# Variants of an antibody Fv against a SnoaL-like protein

The target was a SnoaL-like domain-containing protein from Actinomycetes.

Target sequence: MTMTTRPADLFRQGLRLLLDKDITAWVDLWDDAGVLEFPFAPEGWPKRLEGKAAVLDYLRHYPEHIDLHDFPDLEIHETTDPGRIVVEMRGVGLLVETGAPFDLTYVAVVTVADGLITHYRDYWNPLVVSPGGAADFTRSSR

Starting Fv, numbered sequentially along each chain: VH: QITLKESGPTLVKPTQTLTLTCTVSGFSVSNYWVHWIRQPPGKALEWLGVINGNGKTYYNAAFMSRLTITKDNSKNQVVLTMNNMDPVDTATYYCARFSMRTEAFDYWGQGTLVTVSS VL: DIQMTQSPSSLSASVGDRVTITCKASQDVVSELAWYQQKPGKAPKLLIYDASKRFTGVPDRFSGSGYGTDFTFTISSLQPEDIATYFCQQSRGLPYTFGQGTKLEIK

Predicted complex (target, then binder):
Amino acid sequence: MTMTTRPADLFRQGLRLLLDKDITAWVDLWDDAGVLEFPFAPEGWPKRLEGKAAVLDYLRHYPEHIDLHDFPDLEIHETTDPGRIVVEMRGVGLLVETGAPFDLTYVAVVTVADGLITHYRDYWNPLVVSPGGAADFTRSSR
Amino acid sequence: QITLKESGPTLVKPTQTLTLTCTVSGFSVSNYWVHWIRQPPGKALEWLGVINGNGKTYYNAAFMSRLTITKDNSKNQVVLTMNNMDPVDTATYYCARFSMRTEAFDYWGQGTLVTVSS
Amino acid sequence: DIQMTQSPSSLSASVGDRVTITCKASQDVVSELAWYQQKPGKAPKLLIYDASKRFTGVPDRFSGSGYGTDFTFTISSLQPEDIATYFCQQSRGLPYTFGQGTKLEIK
């Protein structure tokens, strides 16, 4: 019997690992060559991370900055590609440095093959880093 | 301290509409899913429905024609409305919090018994 | 709907005994299975989630195991305060469904 992990199940497992702050286990859900993208990232923020090692390096310190509490809104849409899902979600928690509320809604497009994440596009909302975040990202050299 | 408390009538006549209010403290109803679950006397718990942080609702198909769940974030309250009550709807009604971390009902209200009789 | 079937429906045991309750799902629920304790006239309390993980503050005499369709709940050494009804619940799919319960009594 082949253990078939549906992309939605793998994604939900990943959310629980993030809530448990187990970043190493979360990265273990990824293919070695998997790609994490941030298509809406503003200037000065990463747009693309290639490979599991880069993903781990980026996320290993996430819990030091974000105390994630739960995902009060989560909707997973199946697509015509059985390996690809679209996720609408809202994460809530606290910024560790200030104790201020963290409350972010975003969309992810996730591709899974052979039970591993191969591509993850995180469409996070860049407006939160300027009007409600720590920095003004509206500044541009041009 | 997390608490949920159900309030509303304990006696309802057949065909009437039941309205129950779940008042929550210790967390915000905008940040967690709040469910309604009932337990007929001597029987298993029955899931009725849920309202999420954004106000989207999901209902058990067996009840969805009679069931409305709403919330008021400013009062930290979730309201169950169930139309056309029948004696078979006699049950203890609970509101409960669901967490993504556990994927389970980690906190429950004390429950309120609603009796439907003429 | 996913049906949850518990066994036994009632159980009588002595203080210090090992108590085992089983729960079967009509469909694969993976590990999305919780166990609750409900005392007479009280709301349920979560004991076990994700099939085997104890909720905060739950004594370690309570444990769960299983995967897929067959699940087991165990009290390793029964205490007098453990008199209650115990039931399982699947969170794999809506509507969430509950076992009919196992009433546990002390001999």

All structures and outcomes described here are computed predictions, not measurements.

## Heavy Gly53Lys + heavy Met100Lys

This variant was predicted to bind far more weakly than the starting Fv, which remained the working design. Heavy Gly53 had hydrogen-bonded through its backbone to target Pro72 and Asp73. Heavy Met100 had made a backbone hydrogen bond to target Asp70 and rested against Leu74. The variant could not be placed reliably, leaving the role of each lysine unclear.

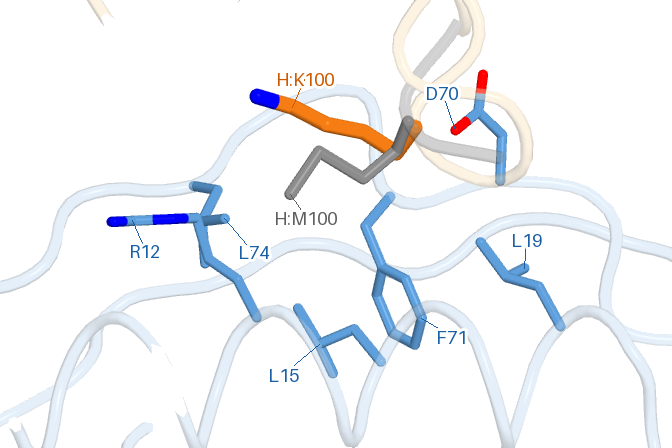
Heavy Met100Lys, with the old side chain gray, the new one orange, and target residues including Leu19, Phe71 and Leu74 blue. Dashes in these pictures mark polar contacts in a single prediction; only those that persist from model to model count as bonds in the text.

## Heavy Gly53Lys

The modelled interface with heavy Gly53Lys alone was far worse, and the change was dropped. Again no dependable pose emerged. Lysine might seem a natural partner for target Asp73, but with the loop's backbone so close to the target, there was probably little room for it.

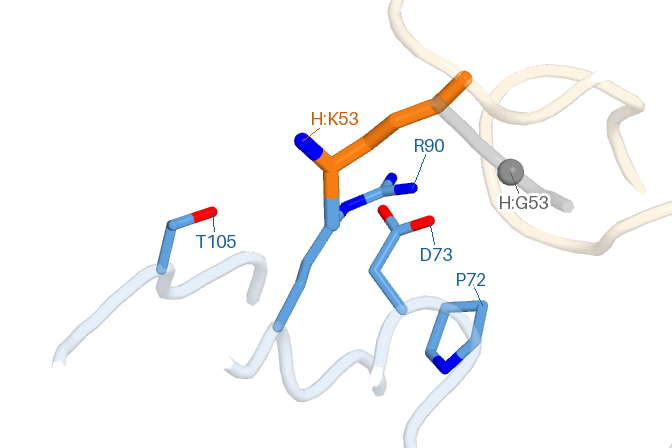
Heavy Gly53Lys beside target Pro72, Asp73 and Arg90.

## Heavy Met100His + heavy Glu103Lys

With these changes applied, predicted binding was greatly reduced, and neither was kept. The new contacts were uncertain. Heavy Glu103 had formed a salt bridge with target Arg16, which lysine would tend to repel, while histidine may have suited target Leu74 less than flexible, nonpolar methionine did.

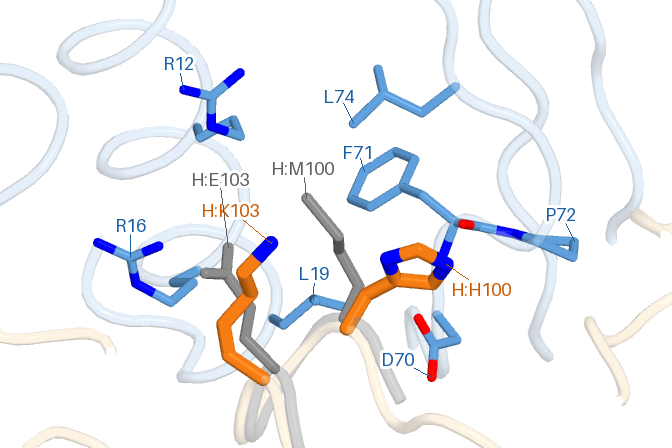
Heavy Met100His + heavy Glu103Lys, laid onto the earlier design's pose, near target Arg12, Arg16 and Leu74.

## Heavy Asn54His + light Arg92Tyr

As a result of this pair, much predicted affinity was lost, so the working design stood. Heavy Asn54 had hydrogen-bonded to target Asp73, and light Arg92 had paired with target Asp9 despite the target's nearby Arg6. Disturbing either interaction could have mattered, but no trustworthy pose was available to tell.

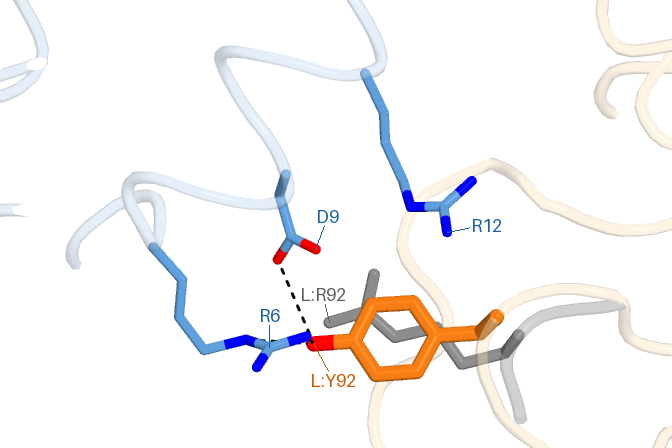
Light Arg92Tyr near target Arg6, Asp9 and Arg12.

## Heavy Asn31Met + heavy Asn52His

This variant bound far worse in the prediction and was set aside. Heavy Asn31 had hydrogen-bonded to target Arg90, and heavy Asn52 to target Asp73. The larger replacements may have disrupted these polar contacts, although their placement was unresolved.

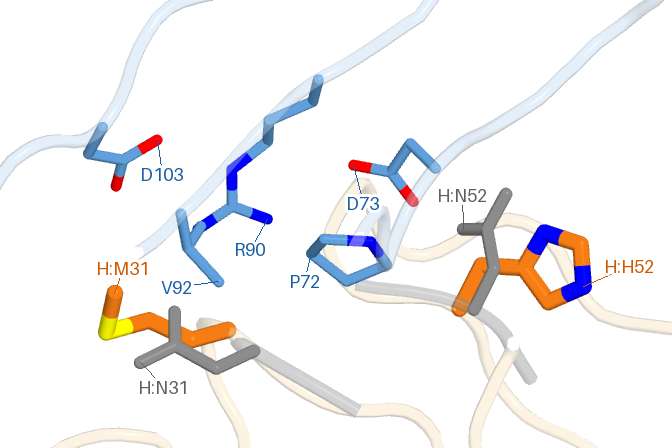
Heavy Asn31Met + heavy Asn52His near target Asp73, Arg90 and Val92.

## Heavy Ser99Thr + light Gly93Glu

This variant was expected to show stronger binding and became the working design. Heavy Ser99 had hydrogen-bonded to target Asp70, which threonine only grazed. Light position 93 made no persistent target contact before or after. The contacts therefore did not explain the gain.

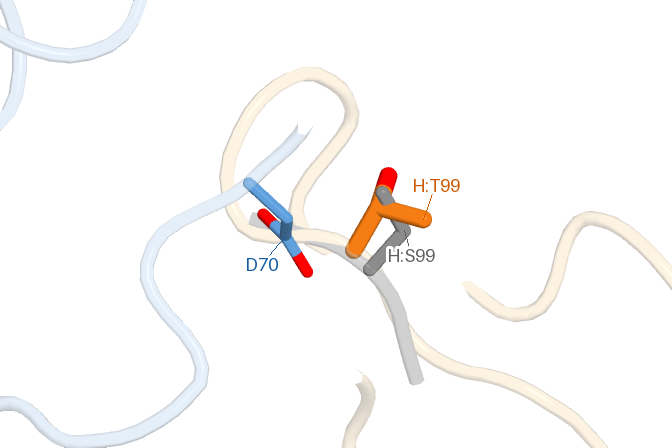
Heavy Ser99Thr beside target Asp70.

## Heavy Trp33Gln

The computed interface with heavy Trp33Gln was far better, and the change was carried forward. Tryptophan had hydrogen-bonded to the backbone of target Phe71 and Pro72. Glutamine retained both the bond to Pro72 and the packing against it.

Nearby, heavy Gly53 exchanged its backbone bond to target Pro72 for one to Asp73, heavy Asn52 lost its bond to target Asp73, and heavy Met100 gained packing against target Leu74. The slimmer polar side chain may have let the loops settle more comfortably.

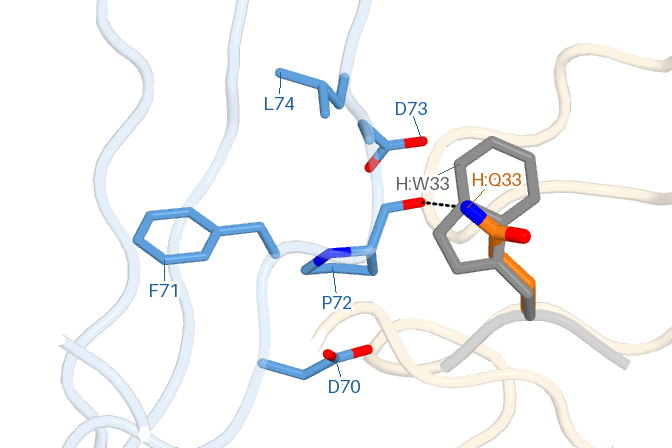
Heavy Trp33Gln beside target Phe71, Pro72 and Asp73.

## Heavy Gly53Ala + heavy Tyr58Phe

With this pair applied, modelled binding was reduced, and both changes were discarded. Alanine touched target Pro72 but lacked glycine's backbone bond to target Asp73. Phenylalanine, having no hydroxyl, lost tyrosine's hydrogen bond to target Glu75. Either loss could have outweighed a new backbone bond from heavy Arg101 to target Asp70.

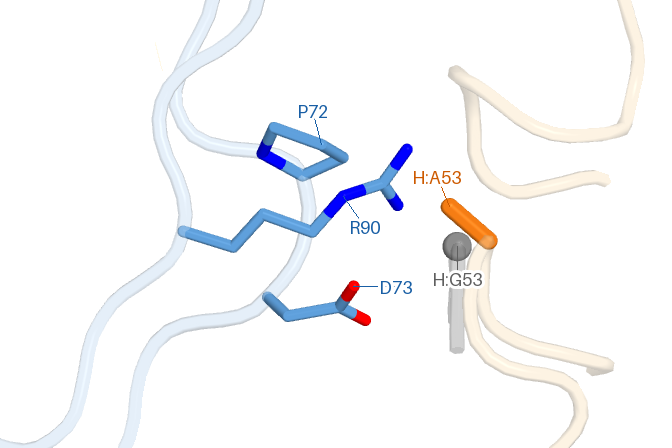
Heavy Gly53Ala near target Pro72, Asp73 and Arg90.

## Heavy Gly53Tyr + light Asp50Tyr

These changes cost a large amount of predicted affinity and were not retained. Heavy Tyr53 kept the backbone bond to target Asp73 and lay against Asp73 and Arg90, but heavy Asn54 lost its hold on that aspartate. At light position 50, a salt bridge to target Arg16 gave way to a hydrogen bond and packing. Added aromatic contact was apparently a poor trade for these polar interactions.

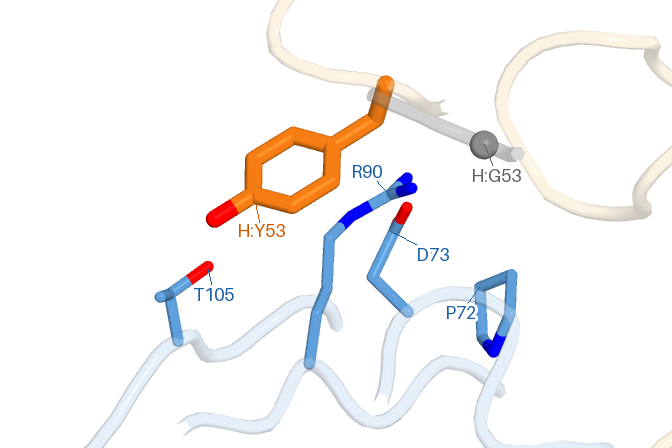
Heavy Gly53Tyr near target Pro72, Asp73 and Arg90.

## Heavy Asn31Ile + light Arg92Trp

This variant bound worse in the model, leaving the working design unchanged. Isoleucine preserved contact with target Val92 but could not hydrogen-bond to target Arg90. Tryptophan lay against target Arg6 and Asp9, removing a charge repulsion but also the salt bridge to Asp9. Heavy Asn54 lost a bond to target Asp73 as well. Gains elsewhere, including a salt bridge from light Glu32 to target Arg16, seemingly did not compensate.

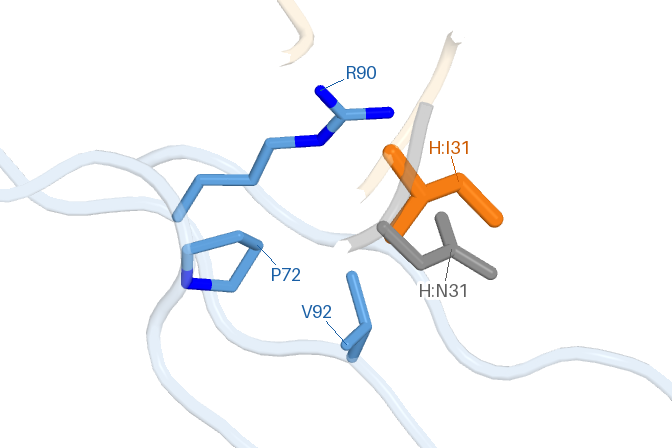
Heavy Asn31Ile near target Pro72, Arg90 and Val92.

## Heavy Asn31Lys + heavy Tyr32Gln

This variant was predicted to show weaker binding and was passed over. Heavy Gln32 maintained tyrosine's contact with target Asp70 and added a hydrogen bond. Heavy Lys31 still touched target Val92 but lost the bond to target Arg90. That loss, shared with the isoleucine variant, was a plausible cause, though never isolated.

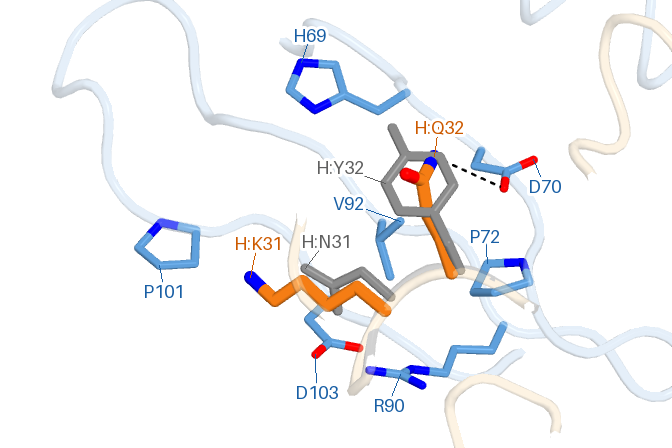
Heavy Asn31Lys + heavy Tyr32Gln near target Asp70, Arg90 and Val92.

## Heavy Tyr32Phe + heavy Gly53Asn

The predicted interface for this pair was worse, and neither change was adopted. Phenylalanine rested against target Asp70 as tyrosine had. Heavy Asn53, however, lost the backbone bond to target Asp73 and only brushed it and Arg90. Heavy Asn54 also lost its contacts with target Asp73, suggesting a displaced loop.

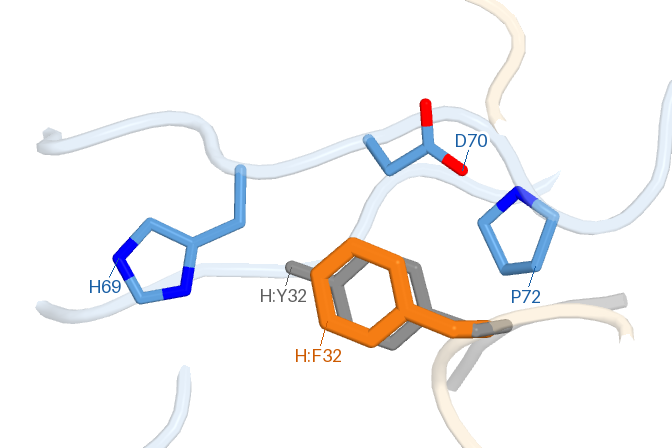
Heavy Tyr32Phe near target His69, Asp70 and Pro72.

## Heavy Gly53Phe

With heavy Gly53Phe applied, expected binding fell sharply, so glycine stayed. Like tyrosine, phenylalanine kept the backbone bond and pressed against target Asp73 and Arg90, while heavy Asn54 lost its bonds and packing to that aspartate. This single change showed that a ring here sufficed for a large predicted loss, probably through crowding.

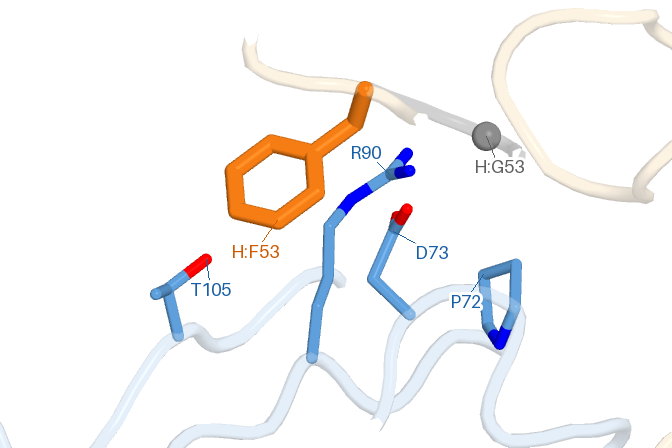
Heavy Gly53Phe near target Pro72, Asp73 and Arg90.

## Heavy Ser28Leu + light Glu32Asp

As a result of these changes, predicted affinity was gained, and both entered the working design. Light Glu32 had sat near the like charge of target Asp9. The shorter aspartate instead formed a salt bridge with target Arg12, as did heavy Glu103. Heavy position 28 had no lasting target contact in either form, so better charge pairing was the likelier explanation, although the changes were not tested separately.

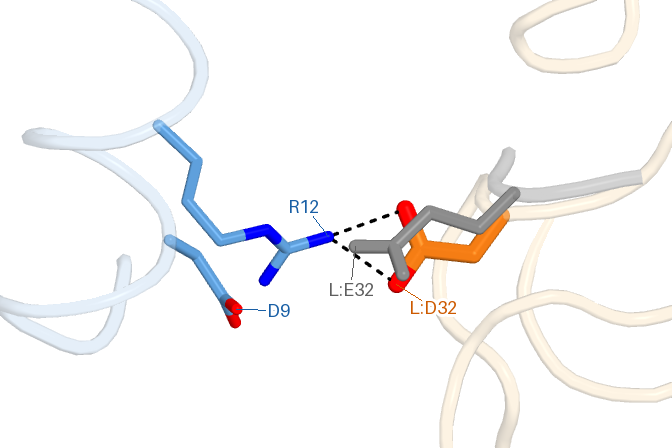
Light Glu32Asp near target Asp9 and Arg12.

## The resulting design

The best design carried heavy Ser28Leu + heavy Trp33Gln + heavy Ser99Thr + light Glu32Asp + light Gly93Glu. Its interface was modelled with confidence, and it was predicted to bind far better than the starting Fv.

Final sequence: VH: QITLKESGPTLVKPTQTLTLTCTVSGFLVSNYQVHWIRQPPGKALEWLGVINGNGKTYYNAAFMSRLTITKDNSKNQVVLTMNNMDPVDTATYYCARFTMRTEAFDYWGQGTLVTVSS VL: DIQMTQSPSSLSASVGDRVTITCKASQDVVSDLAWYQQKPGKAPKLLIYDASKRFTGVPDRFSGSGYGTDFTFTISSLQPEDIATYFCQQSRELPYTFGQGTKLEIK

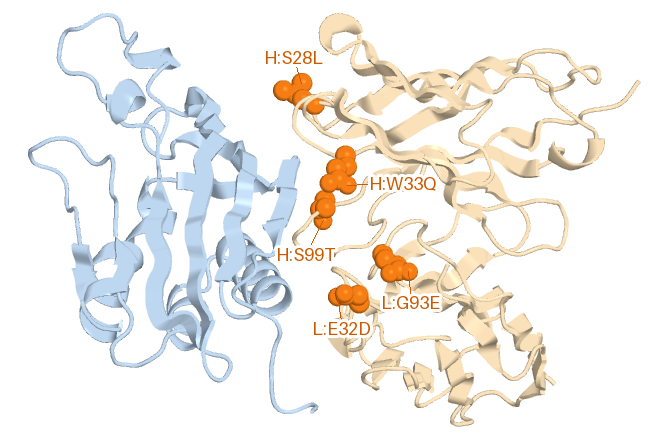
The whole final complex, with the target pale blue, the binder pale orange, and side chains that differ from the start as orange spheres.

## What the target wanted from a binder

Along target residues 70 to 75, the predictions favored close hydrogen bonding: glutamine rather than tryptophan at heavy 33 for the Pro72 backbone, and heavy Gly53 and Asn54 for Asp73. Around these, heavy Met100 supplied nonpolar packing against target Phe71 and Leu74, heavy Tyr32 lay against target Asp70, and heavy Asn31 offered an amide to target Arg90.

They also favored complementary charges. Acidic heavy Glu103, light Asp32 and light Asp50 met the target helix bearing Arg12 and Arg16. Basic heavy Lys56, heavy Arg101 and light Arg92 paired with target Glu75, Asp20 and Asp9, respectively. Many of these preferences rested on contacts or paired changes rather than isolated tests.

The clearest thing to avoid was a side chain at heavy 53, especially a large one. The predictions also disfavored variants that reversed a paired charge or traded a salt bridge for aromatic bulk.